Designing a nanobody against a DUF3310 domain-containing protein

The target, a DUF3310 domain-containing protein: MADDPINPKHYAGTECAEIGERLTGNSYQVLKYNWRLGKKDAATIELGKSIWYLDREIELAWAGWRPPTALVLPTDAWFYERYRHRDDHVQAVAINLINWNRHGDRDCLHILRAELTKLHHTLEENN

The starting nanobody (both chains are numbered sequentially): QVQLQESGGGLVQPGGSLRLSCAASGTISSLDLLGWYRQAPGKERELVASIFGPDYKMYAESVEGRFTISRDNVKNTLYLQMNSLKPEDTAMYYCRDFSTDSWGQGTQVTVSS

Computed backbone of the complex, before any changes:
């Protein structure tokens, strides 16, 4: 089905699932909470949940585990053409998770973790 | 296939600055996730900065506030501005295009008193 970037036929949950269902379970949870940041619970609470799942993925990666090579992942071009309407934070989270799942490179997780820490600090300062 | 070439490394005193460049000889999409890595002797390679799209920039905690990643799509070049350099920043620095899994050959940065 061709997407219309002006038409909101893709609700937040549906759009998130299109990406998340192709990722590891923890990656999907990280994506989900950043995708809907502040829409269901307070942004600081949702960010905290996101960080918890990211830390779980980091723990597994540090222990030597890597995403399955059989995953059918979005290309960067496919993602950008469909979701460039999303705020930059959501796009950056998604693309880092896609690249973690693509390459198994722990550094994608760590740089994302640093970004989420910075955002959490920013949100607390604006209270 | 993208070929990447780093330049701008060198010897600098603590507190000094360097600007690294990564020139691409092939097509780099404006959509590519790009990054700078470093590897000190005897240590694992680490990602220190990445940029997605026009200007979404992310940094490792160890370089936050001191390093700035940027890209110039007209020149097809990725940059890393490194300020307030410390001896622990001494490493071989590499650029990477994640989308094509392309790497440069590296440029050495040495920070010593």
């Amino acid at each position: 089905m061709a997407d219309d970037p002006i038409n909101p036929k893709h609700y937040a949950g549906t759009e998130c699932a299109e990406i998340g269902e192709r990722l590891t379970g923890n990656s999907y949870q990280v994506l989900k909470y950043n995708w809907r940041l502040g829409k269901k619970d307070a942004a600081t609470i949702e960010l905290g949940k996101s960080i918890w799942y990211l830390d779980r993925e980091i723990e597994l990666a540090w222990a030597g585990w890597r995403p399955p090579t059989a995953l059918v992942l979005p290309t960067d071009a496919w993602f950008y053409e469909r979701y460039r309407h999303r705020d930059d934070h959501v796009q950056a989270v998604a693309i880092n998770l896609i690249n973690w799942n693509r390459h198994g490179d722990r550094d994608c997780l760590h740089i994302l973790r640093a970004e989420l820490t910075k955002l959490h600090h920013t949100l607390e300062e604006n209270n | 296939q993208v070929q990447l070439q780093e330049s701008g490394g060198g010897l600098v005193q603590p507190g000094g600055s360097l600007r690294l460049s990564c020139a691409a000889s092939g097509t780099i999409s404006s959509l590519d996730l790009l990054g700078w890595y470093r590897q000190a002797p005897g240590k694992e390679r680490e990602l220190v900065a990445s940029i997605f799209g026009p200007d979404y920039k992310m940094y490792a905690e160890s370089v936050e506030g001191r390093f700035t990643i940027s890209r110039d799509n007209v020149k097809n070049t990725l940059y890393l501005q490194m300020n307030s350099l410390k001896p622990e920043d001494t490493a071989m620095y590499y650029c990477r295009d994640f989308s094509t899994d392309s790497w440069g050959q590296g440029t050495q940065v040495t920070v010593s008193s």

The structures and binding effects described here, however plausible, were computed rather than measured.

1. M58→Y, in CDR2, made a far better predicted binder. Methionine had rested against the target's A92, N96, I111 and E115, whereas tyrosine lay on I111 and A114. The nanobody shifted, and its Y37 switched hydrogen-bond partners from target D105 to D107. A flat ring may suit this nonpolar patch of helix, though the repositioning could also have contributed. This design became the template, the basis for the next round.

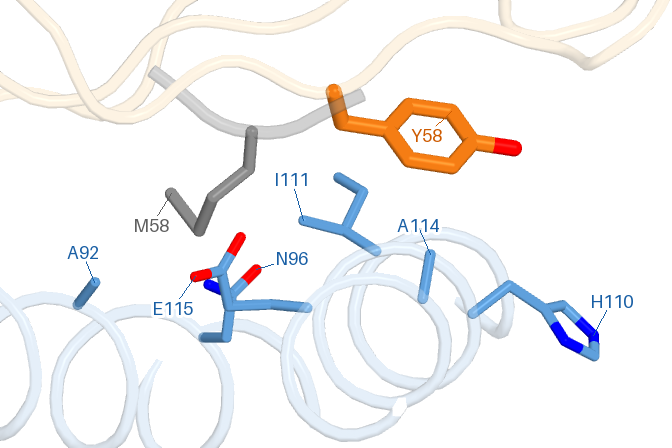
M58→Y with target A92, N96, I111, A114 and E115, showing the old side chain in gray, the new one in orange and target residues in blue. The close-ups each come from a single predicted structure, whose polar contacts are dashed; a bond that most other predictions lack is treated as absent in the text.

2. K57→I came out far behind in the prediction and was dropped. The CDR2 lysine had only grazed target E115 and K118. The variant could not be placed reliably on the target, so contacts do not explain the loss.

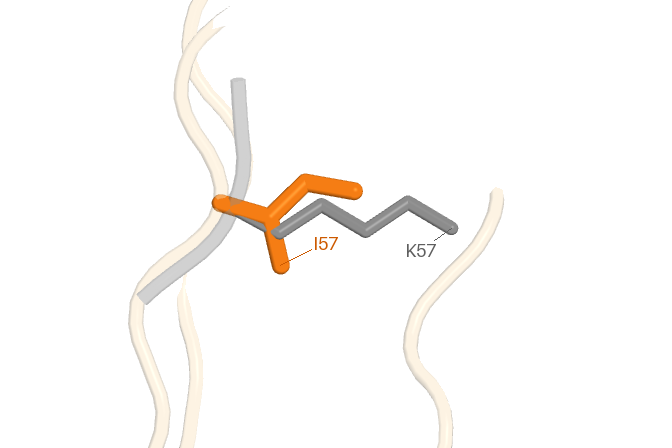
K57→I laid onto the earlier design's pose, with no target residue near enough to draw.

3. D32→S/Y56→V was computed to be favorable, and both substitutions entered the template. In CDR1, D32 had sat near the target's equally negative D76, while serine made no lasting contact, which probably relieved a repulsion. In CDR2, tyrosine had lain on target A92 and E115, and the smaller valine met D88 and A92. Either change could have supplied the gain.

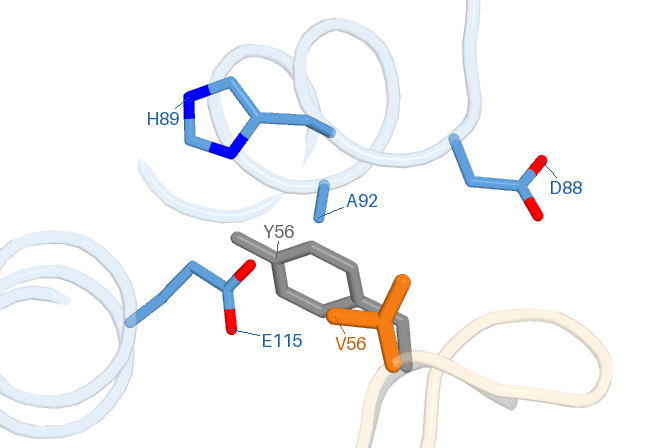
Y56→V beside target D88, H89, A92 and E115.

4. With L33→P, the nanobody was a far poorer predicted binder, so leucine stayed. This CDR1 residue had brushed target N96, N99, C108 and I111. Proline settled on target I95 instead, and the binder's F52 lost target Q91 while gaining N96 and I111. Proline restricts the backbone and lacks an amide hydrogen, so it may have distorted the loop.

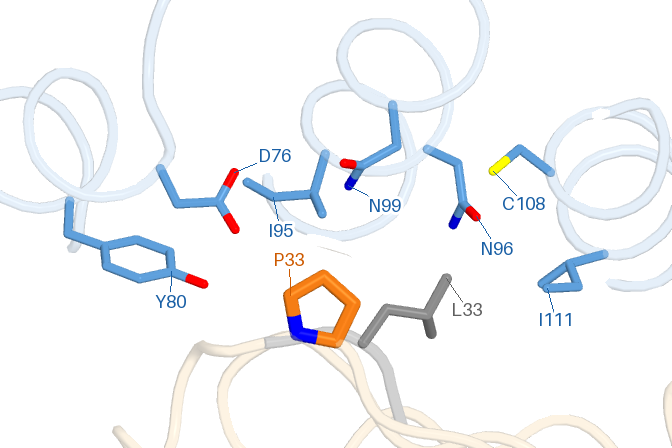
L33→P among target I95, N96, N99, C108 and I111.

5. S50→Y/F98→Y fell far behind the template in the prediction and was set aside. In CDR2, serine had scarcely reached target I111, whereas Y50 pressed against it and hydrogen-bonded to N96. In CDR3, residue 98 kept its backbone bond to target H103, but its ring left C108 and I111 for target N99. The whole nanobody moved, suggesting that the added bulk did not fit the earlier arrangement.

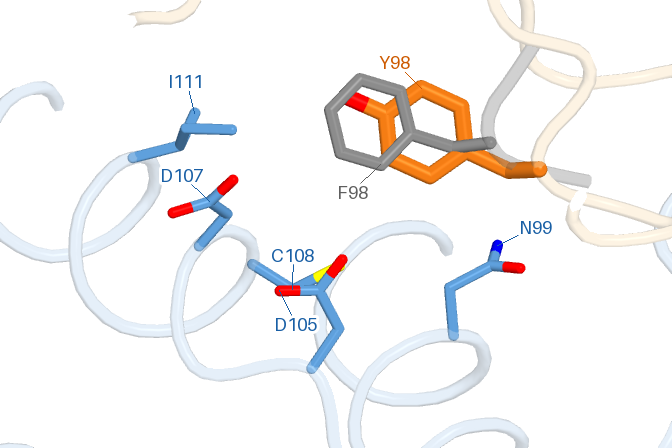
F98→Y with target N99, C108 and I111.

6. The pair F52→Y/F98→Y was computed to be strongly unfavorable and was not kept. F52 in CDR2 had covered target Q91, A92 and I95, while tyrosine lay on F79 and I95. The binder's Y98 retained target C108 and H103 but lost I111. Each substitution added only a hydroxyl, which can be costly to bury without a partner. Both sites may prefer a plain ring, although neither was tested alone.

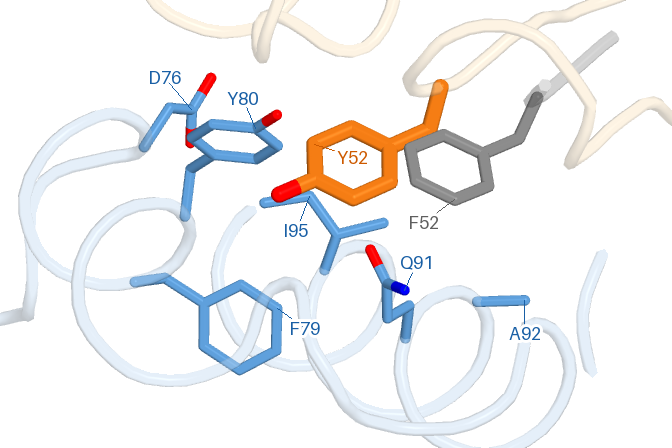
F52→Y near target F79, Q91, A92 and I95.

7. S30→I/S99→M gave a much poorer predicted binder, leaving the template unchanged. Isoleucine in CDR1 lost the serine's faint contact with target Y80. Methionine in CDR3 only skimmed target D76, N99 and H103, and the neighboring binder residue F98 lost its backbone bond to H103. The added hydrophobic surface apparently found nothing to bury itself against.

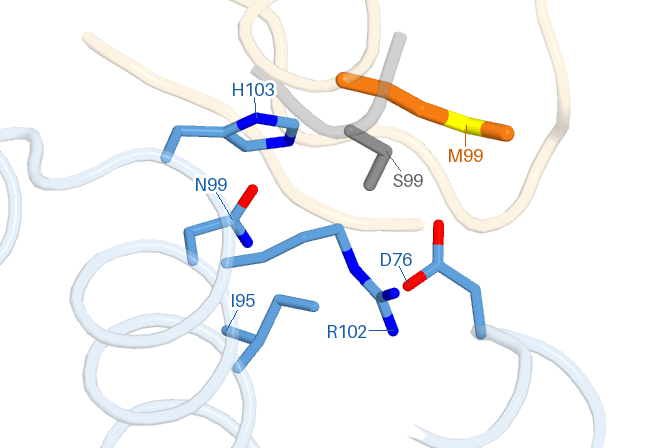
S99→M with target D76, N99, R102 and H103.

8. L31→V/S99→N came out ahead in the prediction and was carried forward. Leucine in CDR1 had leaned on target Y80, but the shorter, branched valine nestled among D76, F79, Y80 and I95. At binder position 99, the serine's glancing contacts gave way to hydrogen bonds with target D76 and N99, plus a backbone bond with R102. An amide both donates and accepts hydrogen bonds, which plausibly suits this polar patch. The credit cannot be divided between the substitutions.

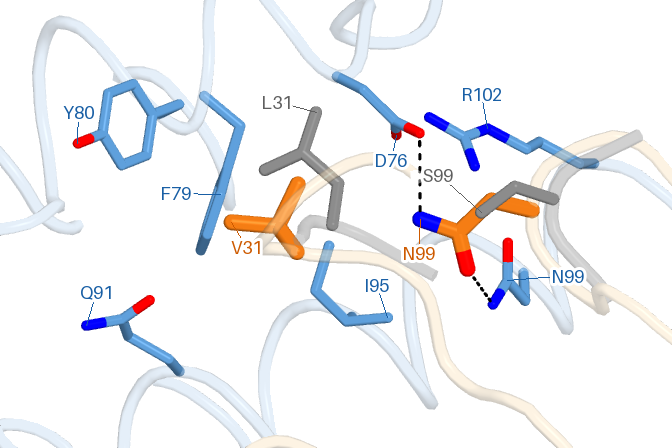
L31→V/S99→N with target D76, F79, Y80, I95, N99 and R102.

9. The prediction put F98→K/N99→G far behind, and both were discarded. Lysine preserved the backbone bond to target H103 but gave up the ring's contacts with C108 and I111. Glycine, having no side chain, lost the hydrogen bonds to target D76 and N99. CDR3 thus lost nonpolar and polar contacts together, and either loss may have mattered.

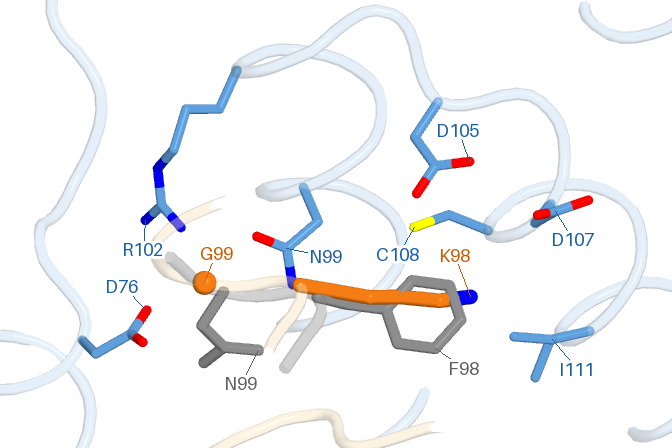
F98→K/N99→G with target D76, N99, R102, C108 and I111.

10. S30→P yielded a better predicted binder and joined the template. Where serine had hardly met target Y80, proline sat against it. Proline rings often stack well on aromatic side chains, and this one may also have steadied CDR1. Isoleucine had made no such contact in round 7, so shape probably mattered more than hydrophobicity alone.

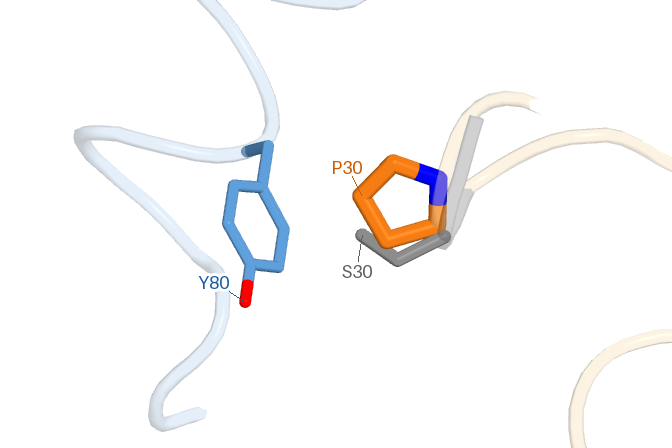
S30→P beside target Y80.

11. G53→R left predicted binding about the same and was not adopted. The CDR2 glycine had made no stable contact, while arginine formed a salt bridge with target D88 and a hydrogen bond with Q91. The cost of stripping water from a long, charged side chain and holding it still may have cancelled the benefit.

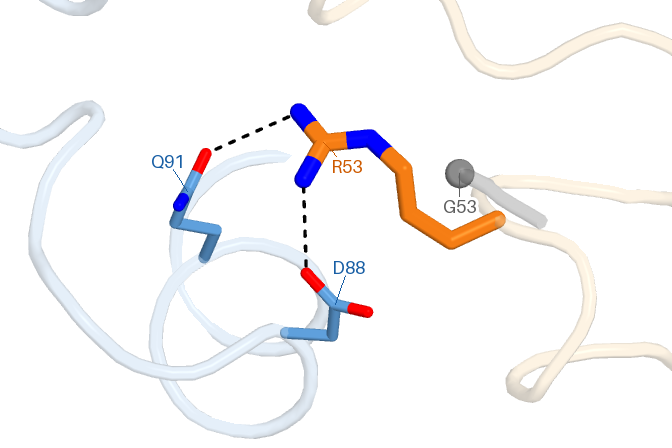
G53→R with target D88 and Q91.

12. For Y58→F/R96→L, the computed effect was strongly unfavorable, and the template stood. Phenylalanine kept target I111 but exchanged A114 for E115. In CDR3, leucine could not replace the arginine's salt bridge to target D105. The nanobody shifted, pulling its P30 off target Y80 and its V31 off D76 and F79. Loss of the charge pair is a plausible cause, though the missing hydroxyl may also have counted.

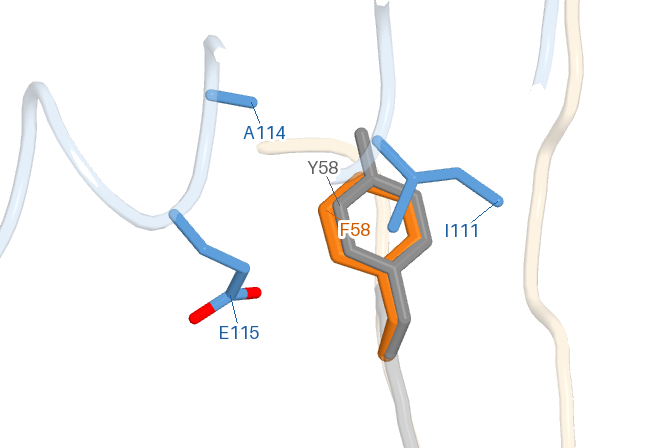
Y58→F with target I111, A114 and E115, the old binder laid onto the new pose.

13. S50→N/R96→Y was a far poorer predicted binder and was rejected. Asparagine traded a light touch on target I111 for a hydrogen bond to N96, while tyrosine lost the D105 salt bridge and only grazed target H103. Again the nanobody moved, and its P30 and V31 lost the same contacts. The parallel with round 12 suggests that R96 helped hold the binder in place, although it was never changed alone.

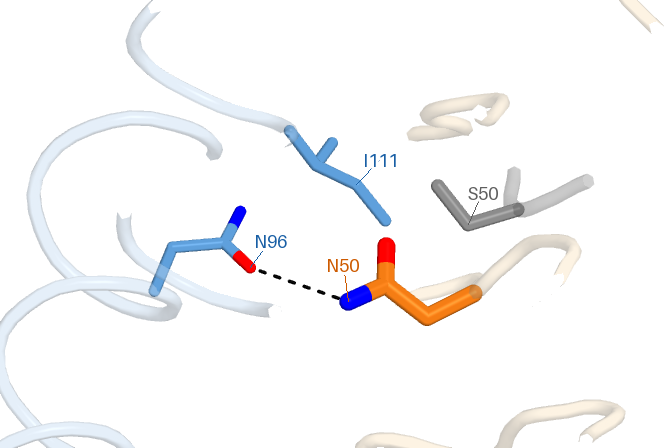
S50→N with target N96 and I111.

14. D55→S/D101→N came out level with the template in the prediction and was not retained. In CDR2, an aspartate with no lasting contact became a serine that just reached target D88. In CDR3, residue 101 brushed target H103 before and after. Neither negative charge seemed important at this stage.

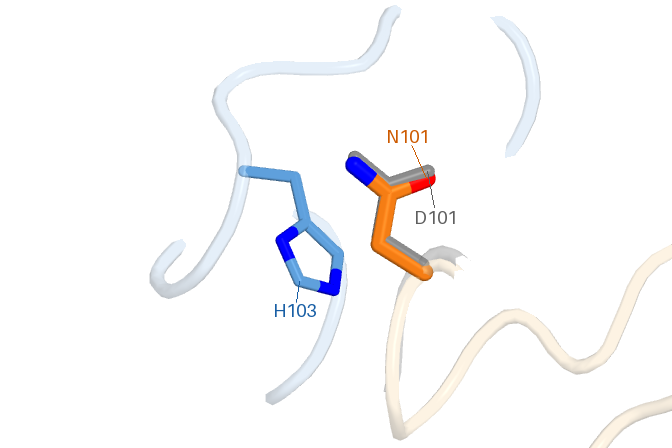
D101→N beside target H103.

15. V56→I was computed to be neutral, so valine remained. In this template, valine touched target D88, A92 and E115, and isoleucine did the same. The site apparently had room for another carbon but offered it no new partner.

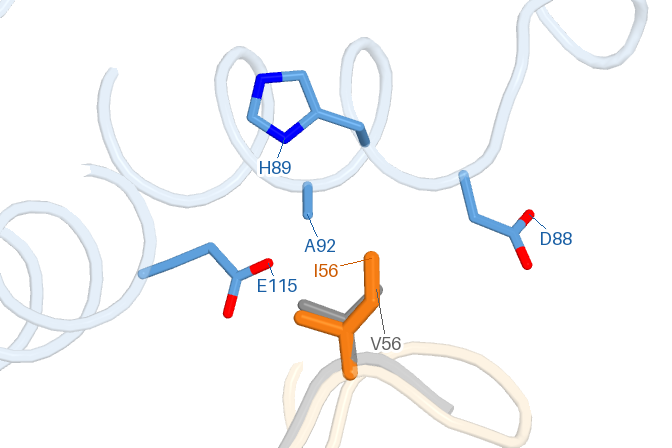
V56→I with target D88, H89, A92 and E115.

16. S50→P/N99→Q came out behind in the prediction and was left out. Proline sat more firmly on target I111 than serine had. Glutamine reached target T75 and bonded to the backbone of D76, but lost the asparagine's bonds to target N99 and R102. Elsewhere, the binder's V31, V56 and Y58 lost contacts, and its D97 came near the like-charged target D76. The longer amide may have overshot its partners, or proline may have disturbed CDR2.

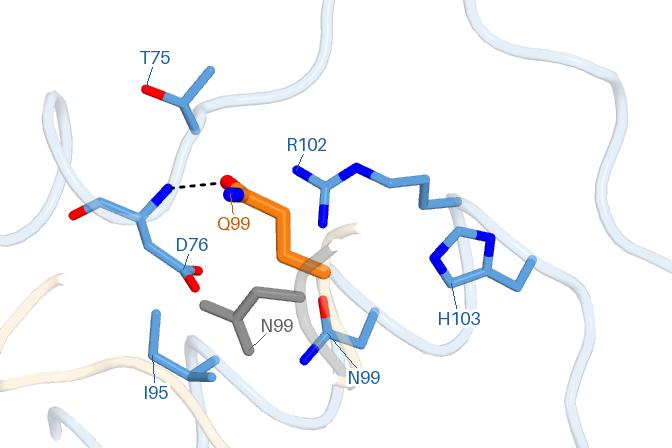
N99→Q in the binder, with target T75, D76, N99, R102 and H103.

The best design was the template from round 10, a far better predicted binder than the start, with a confidently modelled interface. It carried S30→P/L31→V/D32→S/Y56→V/M58→Y/S99→N.

Its sequence: QVQLQESGGGLVQPGGSLRLSCAASGTISPVSLLGWYRQAPGKERELVASIFGPDVKYYAESVEGRFTISRDNVKNTLYLQMNSLKPEDTAMYYCRDFNTDSWGQGTQVTVSS

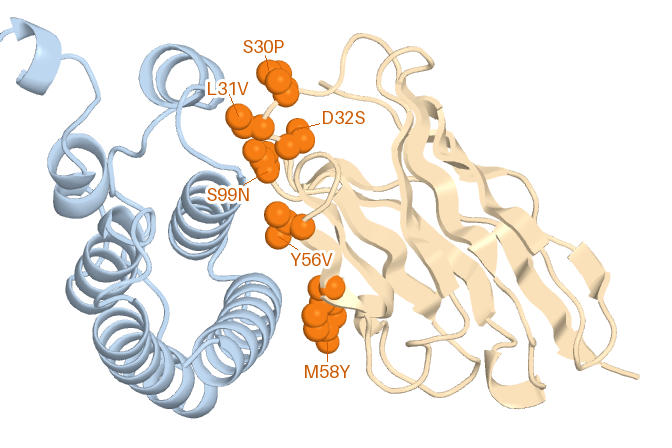
The whole final complex, with the target pale blue, the binder pale orange and the side chains that differ from the start as orange spheres.

Against this target, the predictions favor close nonpolar packing on the helices, supported by well-placed polar bonds. In CDR1, that means compact side chains: proline at 30 against target Y80, and valine at 31 among F79, Y80 and I95. The favored design also places aromatic rings on the helices, with F52 on target A92 and I95, Y58 on I111 and A114, and F98 on C108 and I111. Valine and isoleucine serve about equally at binder position 56, and framework Y37 and L47 meet target D107.

Among polar residues, the predictions favor the binder's R96 opposite target D105, a short amide at 99 facing target D76 and N99, and an uncharged residue at 32 near target D76. They argue against proline at binder position 33 and isoleucine at 57. On the weaker evidence of paired substitutions, they also discourage replacing the binder's S50, F52, R96 or F98, or putting a long side chain at 99. An added salt bridge to target D88 brought no predicted gain, so a new contact is not in itself an improvement.